The starting design was a 91-residue minibinder against the bacterial enzyme D,D-heptose 1,7-bisphosphate phosphatase.

Target sequence: MHCFFHSEDCQAAGSGEDNSSMIICSGRPAAAFTSFVFLDRDGILNVDRSDHVKHWSEFQFYPDALEALRMLRRRKIEVILVSNQSALNRGLTQWNDFLDIHRNMLQRIRAEGGDVLAAFYCPHRPDEACDCRKPRPGMLRAAADLYGVPLHAVAMMGDKFTDLEAARAAGCLPVWIRRPGTEAAAEPPLESAPNIAVYGSLAEAVEALFTLTL

Starting binder: MKIRKKPKKVKISLSPRINKNGEPEYILIFRFDDGEVLEYDQEEILKIKSITLIKGDEEVIITFKKENGKIIAELTKEDPPEELDEVIIEF

A model of the two together, with the target as the first chain:
């Protein structure tokens, strides 16, 4: 897999044998002494939409997400986004609108004192064959290949069962973030529950799990 | 006891991992540029007296303590260099 480090660019990258491509957006190498965290985008950073987030005007941050990203940056924790974005291959989001969402999201995160090291996106519909769409672990494994992320020692924070299953398949710590008034308000399934940390907000999860100071 | 490594680069991470009781515990991982990996669980972390990162005349010292059930890493300099002459782990 070939990865590019330019400040502005998202690029399609092959995810393996079936030649399907995930989208990798990255801009710098990781810090030498750091921890990592995987975050979903929709439902974790921004309000999820049943009709998809298709344009920047439809993207609304949760306030606790911006706070959590500030906390993570101050604690030298590198954030990697891992997000299914099937609106692309459904034809609902054009490439330029997708890039506009990503770039404006990063600009706002940085303006608020946070950062994101990289974002991994799967553009595939559920009926497409790929290795990257959650609950498959392909995006998590690609991040490990690119950044040397020690998957067995990293949290994947999400609000969907597919996030938990991707984390388990990759050997990561599954973390469930409850979001009132959404499907994520439900408890995770009991089969998955024995090893799942559950928090009422992203900021609460960050406070509980990441206590390093520099 | 001391472990001495002379890497060109090292990546050091301190991250939670789920223990056998479903609870997060901290794992400290060193990844050296020669491919060697050192991994220490939470009990082993607390036995580390210090980690010294050396580049030329400069040192960064990392120590650990337990506070309110959490591990705190303390560094003598905020941004340790990725490129190093030596790493010393002392127990």
């Amino acid at each position: 897999m070939h990865c590019f480090f330019h400040s502005e660019d998202c690029q399609a990258a092959g995810s393996g044998e079936d030649n399907s491509s995930m989208i990798i957006c990255s801009g710098r190498p990781a810090a030498a002494f750091t921890s990592f965290v995987f975050l979903d985008r929709d439902g974790i950073l921004n309000v999820d939409r049943s009709d998809h987030v298709k344009h920047w005007s439809e993207f609304q941050f949760y306030p606790d997400a911006l706070e959590a990203l500030r906390m993570l940056r101050r604690r030298k924790i590198e954030v990697i986004l891992v997000s299914n974005q099937s609106a692309l291959n459904r034809g609902l989001t054009q490439w330029n609108d997708f890039l506009d969402i990503h770039r404006n999201m990063l600009q706002r995160i940085r303006a608020e004192g946070g950062d994101v090291l990289a974002a991994f996106y799967c553009p595939h519909r559920p009926d497409e064959a790929c290795d990257c769409r959650k609950p498959r672990p392909g995006m998590l494994r690609a991040a490990a290949d690119l950044y040397g992320v020690p998957l067995h020692a990293v949290a994947m924070m999400g609000d969907k069962f597919t996030d938990l299953e991707a984390a388990r398949a990759a050997g990561c710590l599954p973390v469930w973030i409850r979001r009132p008034g959404t499907e994520a308000a439900a408890e995770p399934p009991l089969e998955s529950a024995p090893n799942i940390a559950v928090y009422g907000s992203l900021a609460e999860a960050v406070e509980a799990l990441f206590t390093l100071t520099l | 006891m001391k472990i001495r490594k002379k890497p060109k680069k090292v990546k050091i991470s301190l991250s939670p991992r789920i223990n056998k009781n479903g609870e997060p515990e901290y794992i400290l991982i060193f990844r050296f540029d020669d491919g060697e990996v050192l991994e220490y669980d939470q009990e082993e972390i607390l036995k580390i007296k210090s980690i010294t990162l050396i580049k030329g005349d400069e040192e960064v010292i990392i120590t650990f303590k337990k506070e309110n059930g959490k591990i705190i890493a303390e560094l003598t300099k905020e941004d340790p260099p990725e490129e190093l002459d030596e790493v010393i782990i002392e127990f």

The binder's second strand ran alongside target residues 32 to 35, with Ile12 and Leu14 making backbone hydrogen bonds. Binder Ile12, Ile62 and Leu75 gathered around target Phe33. Binder Ser15, Ile29, Arg31 and Glu39 met the target's Gly148 to Ala153 loop, while the seventh strand lay against its C-terminal stretch. All structures and binding effects described here were computed, not measured.

## Mutant 1: position 27

Changing isoleucine 27 to valine was predicted to be neutral. This third-strand residue had only grazed target Ala153, so losing a methyl group may have cost little. The mutant's pose was too uncertain to interpret, and the starting design remained the baseline.

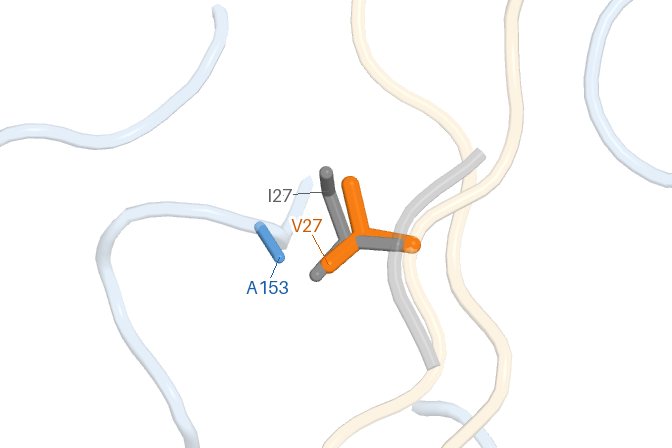
Isoleucine 27 to valine near target Ala153, with the old side chain gray, the new one orange and target residues blue. Here and below, any dashes link polar atoms that lie close in one sampled model; the description keeps to bonds found in a majority of the models.

## Mutant 2: position 13

With serine 13 to aspartate, predicted affinity stayed about level. Serine had sat loosely on the second strand near target Thr34, Ser35 and Pro150, whereas aspartate hydrogen-bonded to Ser35. The pose also shifted, and binder Ile12 traded its backbone bond with target Ala32 for one with Leu214. The rearrangement brought no net benefit and was not kept.

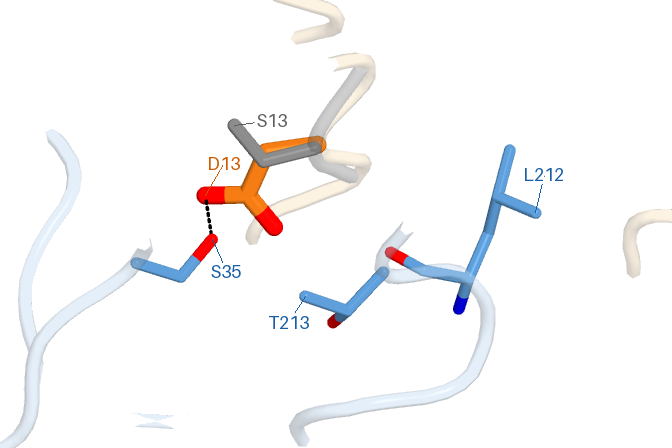
Serine 13 to aspartate with target Ser35, Leu212 and Thr213, the old binder overlaid on the new pose.

## Mutant 3: position 39

The substitution of glutamate 39 to histidine underperformed in silico and was dropped. From the fourth strand, glutamate had rested against target His152 and hydrogen-bonded to it. A flexible carboxylate plausibly suits that partner better than another imidazole does, although the mutant gave no reliable pose to check this against.

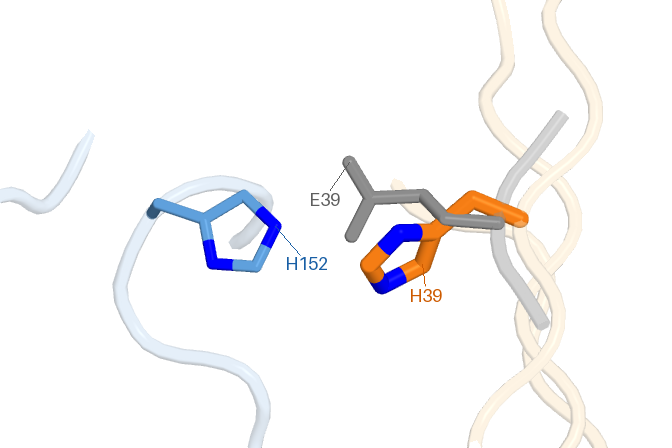
Glutamate 39 to histidine beside target His152.

## Mutant 4: position 29

Isoleucine 29 to tyrosine made little difference to the modelled interaction. Both side chains reached from the third strand to target Pro150, and binder Ser13 picked up a hydrogen bond to the backbone of target Thr34. The proline apparently accepted either an aliphatic or an aromatic neighbour. The baseline kept isoleucine.

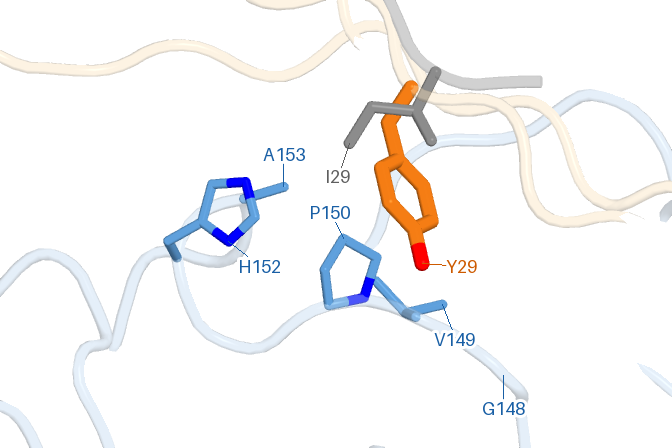
Isoleucine 29 to tyrosine by the target loop containing Gly148, Pro150 and His152.

## Mutant 5: positions 22 and 82

Glycine 22 to alanine and glutamate 82 to glutamine were together predicted to be neutral. Position 22, on the third strand, lost its faint contact with target Asn195. The loop residue Gln82 drew closer to the target than glutamate had, bonding to the Ala30 backbone and leaning on Ala32. Binder Tyr26 gained contact with target Thr211 as Pro24 left target Leu209. Neither substitution was retained.

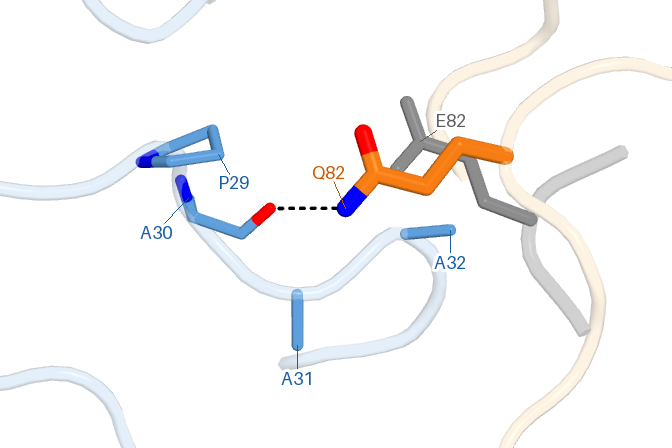
Glutamate 82 to glutamine near target Pro29, Ala30, Ala31 and Ala32.

## Mutant 6: position 31

Predicted affinity increased with arginine 31 to glutamine, which entered the baseline. Both residues hydrogen-bonded from the third strand to the backbone of target Gly148, so that bond needed no positive charge. A shorter, neutral donor may make it at less cost in flexibility or desolvation. The contacts alone did not explain the gain, since binder Lys11 and Pro24 lost their links to target Ala30 and Leu209.

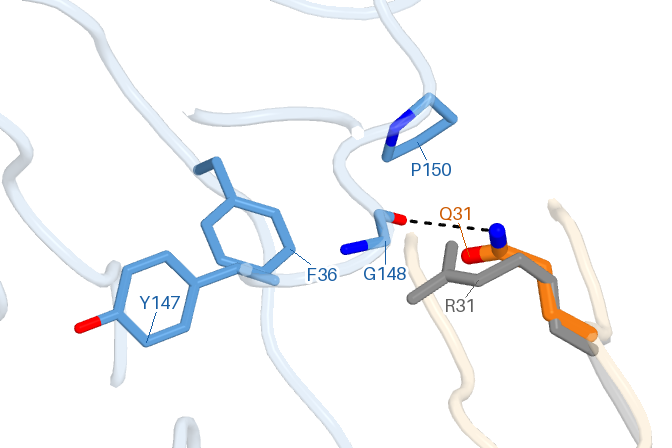
Arginine 31 to glutamine among target Phe36, Tyr147, Gly148 and Pro150.

## Mutant 7: position 24

The modelled interaction got weaker with proline 24 to leucine, so proline stayed. On the third strand it had only skimmed target Ala208, and leucine did little more, brushing Ala208 and Leu209. Meanwhile, binder Ile12 lost its backbone bond to target Ala32. Proline's rigidity may have helped shape the sheet in a way that extra hydrophobic surface could not replace.

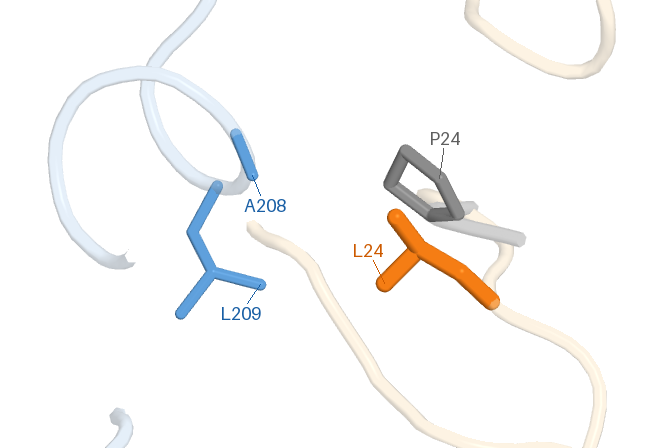
Proline 24 to leucine near target Ala208 and Leu209.

## Mutant 8: position 20

Lysine 20 to glutamate left predicted affinity essentially unchanged and was not adopted. Neither version of this loop residue held a lasting target contact, which probably explains why reversing its charge mattered so little. Elsewhere, binder Tyr26 gained a hydrogen bond to target Thr211, while Ile18 left target Ala197 and Lys70 released the backbone of target Glu207.

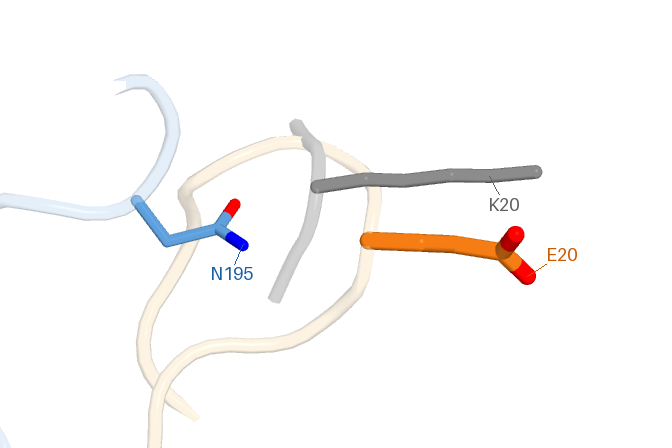
Lysine 20 to glutamate, with target Asn195.

## Mutant 9: position 15

Serine 15 to glycine outperformed the baseline by a wide margin in silico and replaced it. Serine had pressed against target Ala153 and hydrogen-bonded to its backbone, whereas glycine hardly reached it. However, neighbouring Pro16 now made a backbone bond with target Val154 and settled against Leu173, and binder Ser13 met target Pro150. Some contact with target Leu209 and Ala197 was lost. Removing the side chain probably let the second strand lie closer to the target, a fit worth more than the serine's own hydrogen bond.

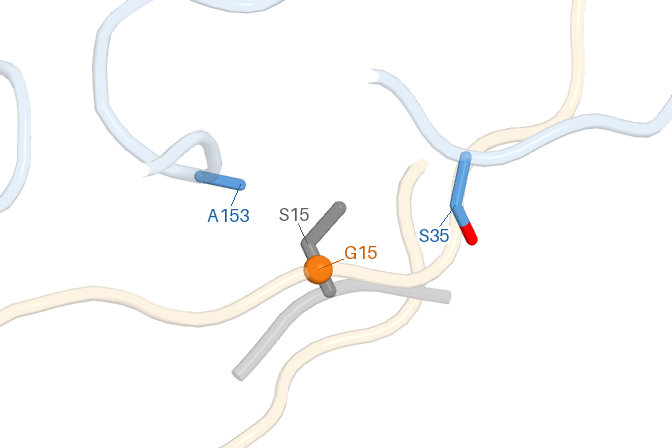
Serine 15 to glycine between target Ser35 and Ala153.

## Mutant 10: position 30

Phenylalanine 30 to asparagine was predicted to be deleterious and was discarded. Neither residue made steady contact with the target, and the only interface loss was binder Glu82 leaving target Ala32. The cause may lie within the binder, since a small polar residue in place of a large hydrophobic one could unsettle the third strand.

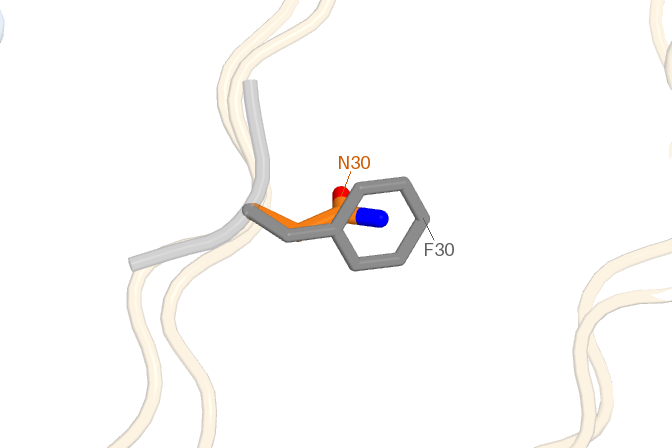
Phenylalanine 30 to asparagine, with no target residue close enough to draw.

## Mutant 11: positions 26 and 72

Pairing tyrosine 26 to tryptophan with isoleucine 72 to valine gave about the same predicted affinity. The larger ring on the third strand extended its contact from target Leu209 to Phe210 and Thr211. On the seventh strand, valine touched target Thr213 instead of Thr211 and Leu212. New contacts also appeared elsewhere, including binder Leu14 with target Leu212, but opposing effects could not be ruled out. The baseline stood.

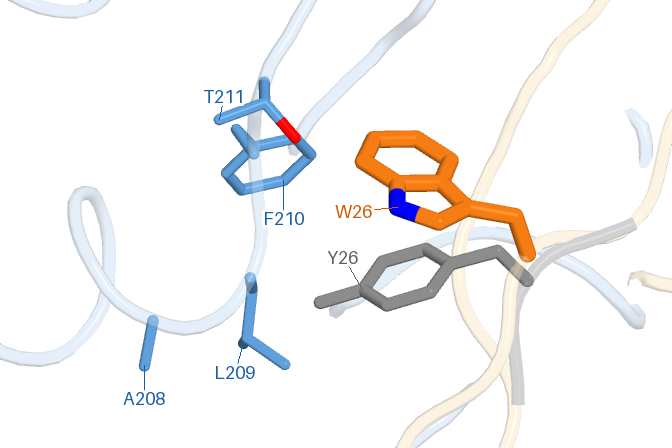
Tyrosine 26 to tryptophan beside target Ala208, Leu209, Phe210 and Thr211.

## Mutant 12: position 62

Predicted affinity decreased with isoleucine 62 to lysine, and the substitution was left behind. Lysine still reached target Phe33 from the sixth strand, but its charge probably sat poorly in that hydrophobic cluster. Binder Ala73 lost contact with Phe33, and Lys70 lost its salt bridge and backbone hydrogen bond to target Glu207. New contacts from binder Ser13, Leu14 and Tyr26 did not compensate.

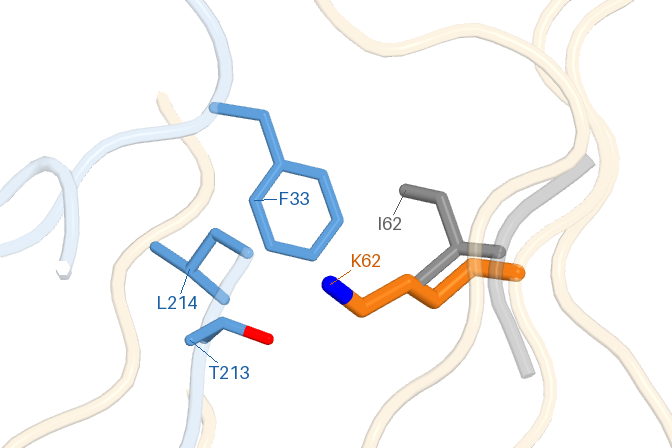
Isoleucine 62 to lysine near target Phe33, Thr213 and Leu214.

## Mutant 13: positions 39 and 73

Combining glutamate 39 to arginine with alanine 73 to glycine made the modelled interaction much weaker. Arginine kept a hydrogen bond to target His152 but no longer lay against it. Alanine had touched target Phe33 and formed a backbone bond with Leu214, and glycine did neither, perhaps because it loosened the seventh strand. Either substitution could have been responsible, and both were dropped.

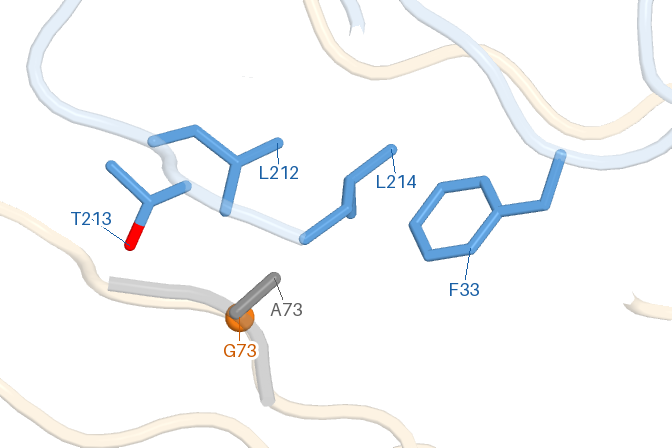
Alanine 73 to glycine near target Phe33, Leu212, Thr213 and Leu214.

## Mutant 14: positions 27 and 62

Isoleucine 27 to valine together with isoleucine 62 to valine was predicted to be beneficial, and both joined the baseline. Val27 eased away from target Ala153, while Val62 kept its contact with target Phe33. Binder Ser13 bonded to the backbone of target Thr34, Leu14 met target Phe210, and Ile71 paired its backbone with target Thr211, although Glu39 and Glu82 lost some packing. Smaller side chains may have let the strands seat more closely. Val27 alone had been neutral, but on an earlier baseline, so the credit could not be assigned to Val62.

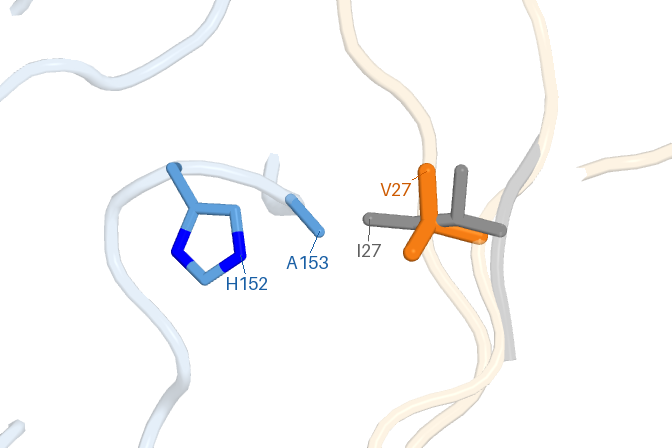
Isoleucine 27 to valine near target His152 and Ala153.

## Mutant 15: position 28

Leucine 28 to histidine underperformed sharply in silico, so leucine was kept. It had projected from the third strand onto target Phe33. The mutant could not be placed with confidence, but a polar imidazole would be expected to disturb the hydrophobic packing around that ring.

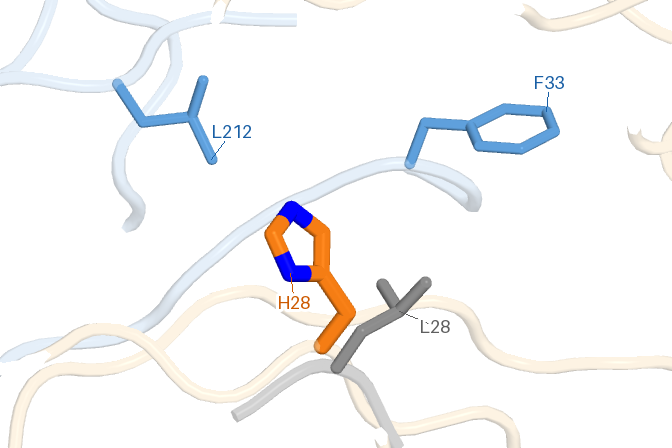
Leucine 28 to histidine by target Phe33 and Leu212.

## Mutant 16: position 79

Aspartate 79 to asparagine was predicted to be neutral and was not carried forward. This loop residue had formed a salt bridge with target Lys76 in the starting design, but in the baseline it was only marginally in contact, as was asparagine. Its charge therefore seemed dispensable. Binder Leu14 and Tyr26 lost contacts with target Phe210 and Ala208 without evident cost.

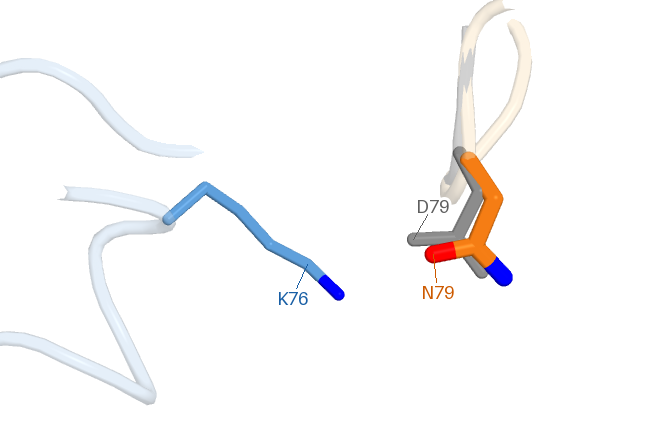
Aspartate 79 to asparagine near target Lys76.

## Mutant 17: position 12

With isoleucine 12 to phenylalanine, the modelled interaction got weaker. Phenylalanine preserved the second strand's backbone bonds to target Ala32 and Thr34 and touched Ala32 as well as Phe33. Despite some new contacts elsewhere, binder Leu14, Tyr26 and Ile71 lost their links to target Phe210, Ala208 and Thr211, respectively. The bulkier ring may have pushed the binder off that stretch, and isoleucine stayed.

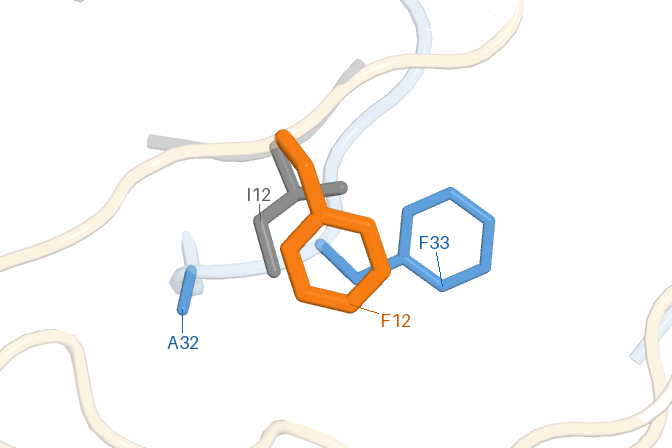
Isoleucine 12 to phenylalanine against target Ala32 and Phe33.

## The final design and what the target favored

The best design was mutant 14, carrying serine 15 to glycine, isoleucine 27 to valine, arginine 31 to glutamine and isoleucine 62 to valine. It far outperformed the start in silico, with a confidently predicted interface.

Final binder: MKIRKKPKKVKISLGPRINKNGEPEYVLIFQFDDGEVLEYDQEEILKIKSITLIKGDEEVIVTFKKENGKIIAELTKEDPPEELDEVIIEF

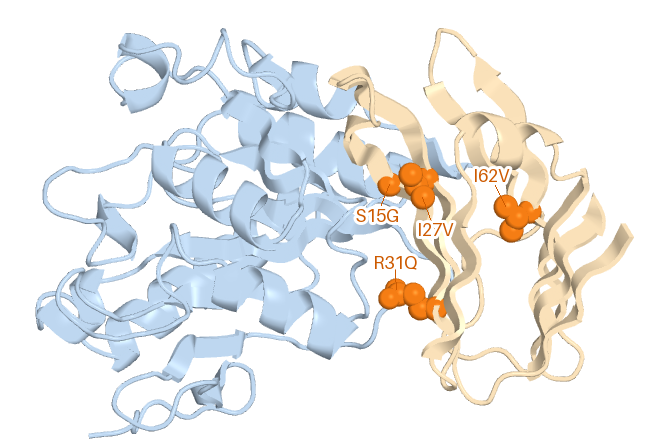
The final complex, with the target pale blue, the binder pale orange and side chains that differ from the start as orange spheres.

The predictions favored a binder that held the target through backbone pairing. Binder Ile12 to Leu14 ran along target Ala32 to Ser35, Pro16 paired with target Val154, and Ile71, Ala73 and Leu75 bonded to target Thr211 and Thr213. Glycine was strongly preferred to serine at binder position 15, apparently because the fit beside target Ala153 was tight.

Target Phe33 favored moderately sized aliphatic partners, supplied by binder Ile12, Leu28, Leu53 and Val62. The target's Gly148 to His152 loop was suited by a neutral hydrogen-bond donor at binder position 31, a hydrophobic side chain at 29 and glutamate at 39. At the edges, binder Lys70 and Glu78 formed salt bridges with target Glu207 and Lys76, though neither was tested directly.

The predictions argued against putting charge, polarity or extra bulk around target Phe33, and against giving up binder Pro24 or Phe30, even though these made little or no target contact. Overall, they favored compact side chains that let the backbones meet over larger ones that merely added contact.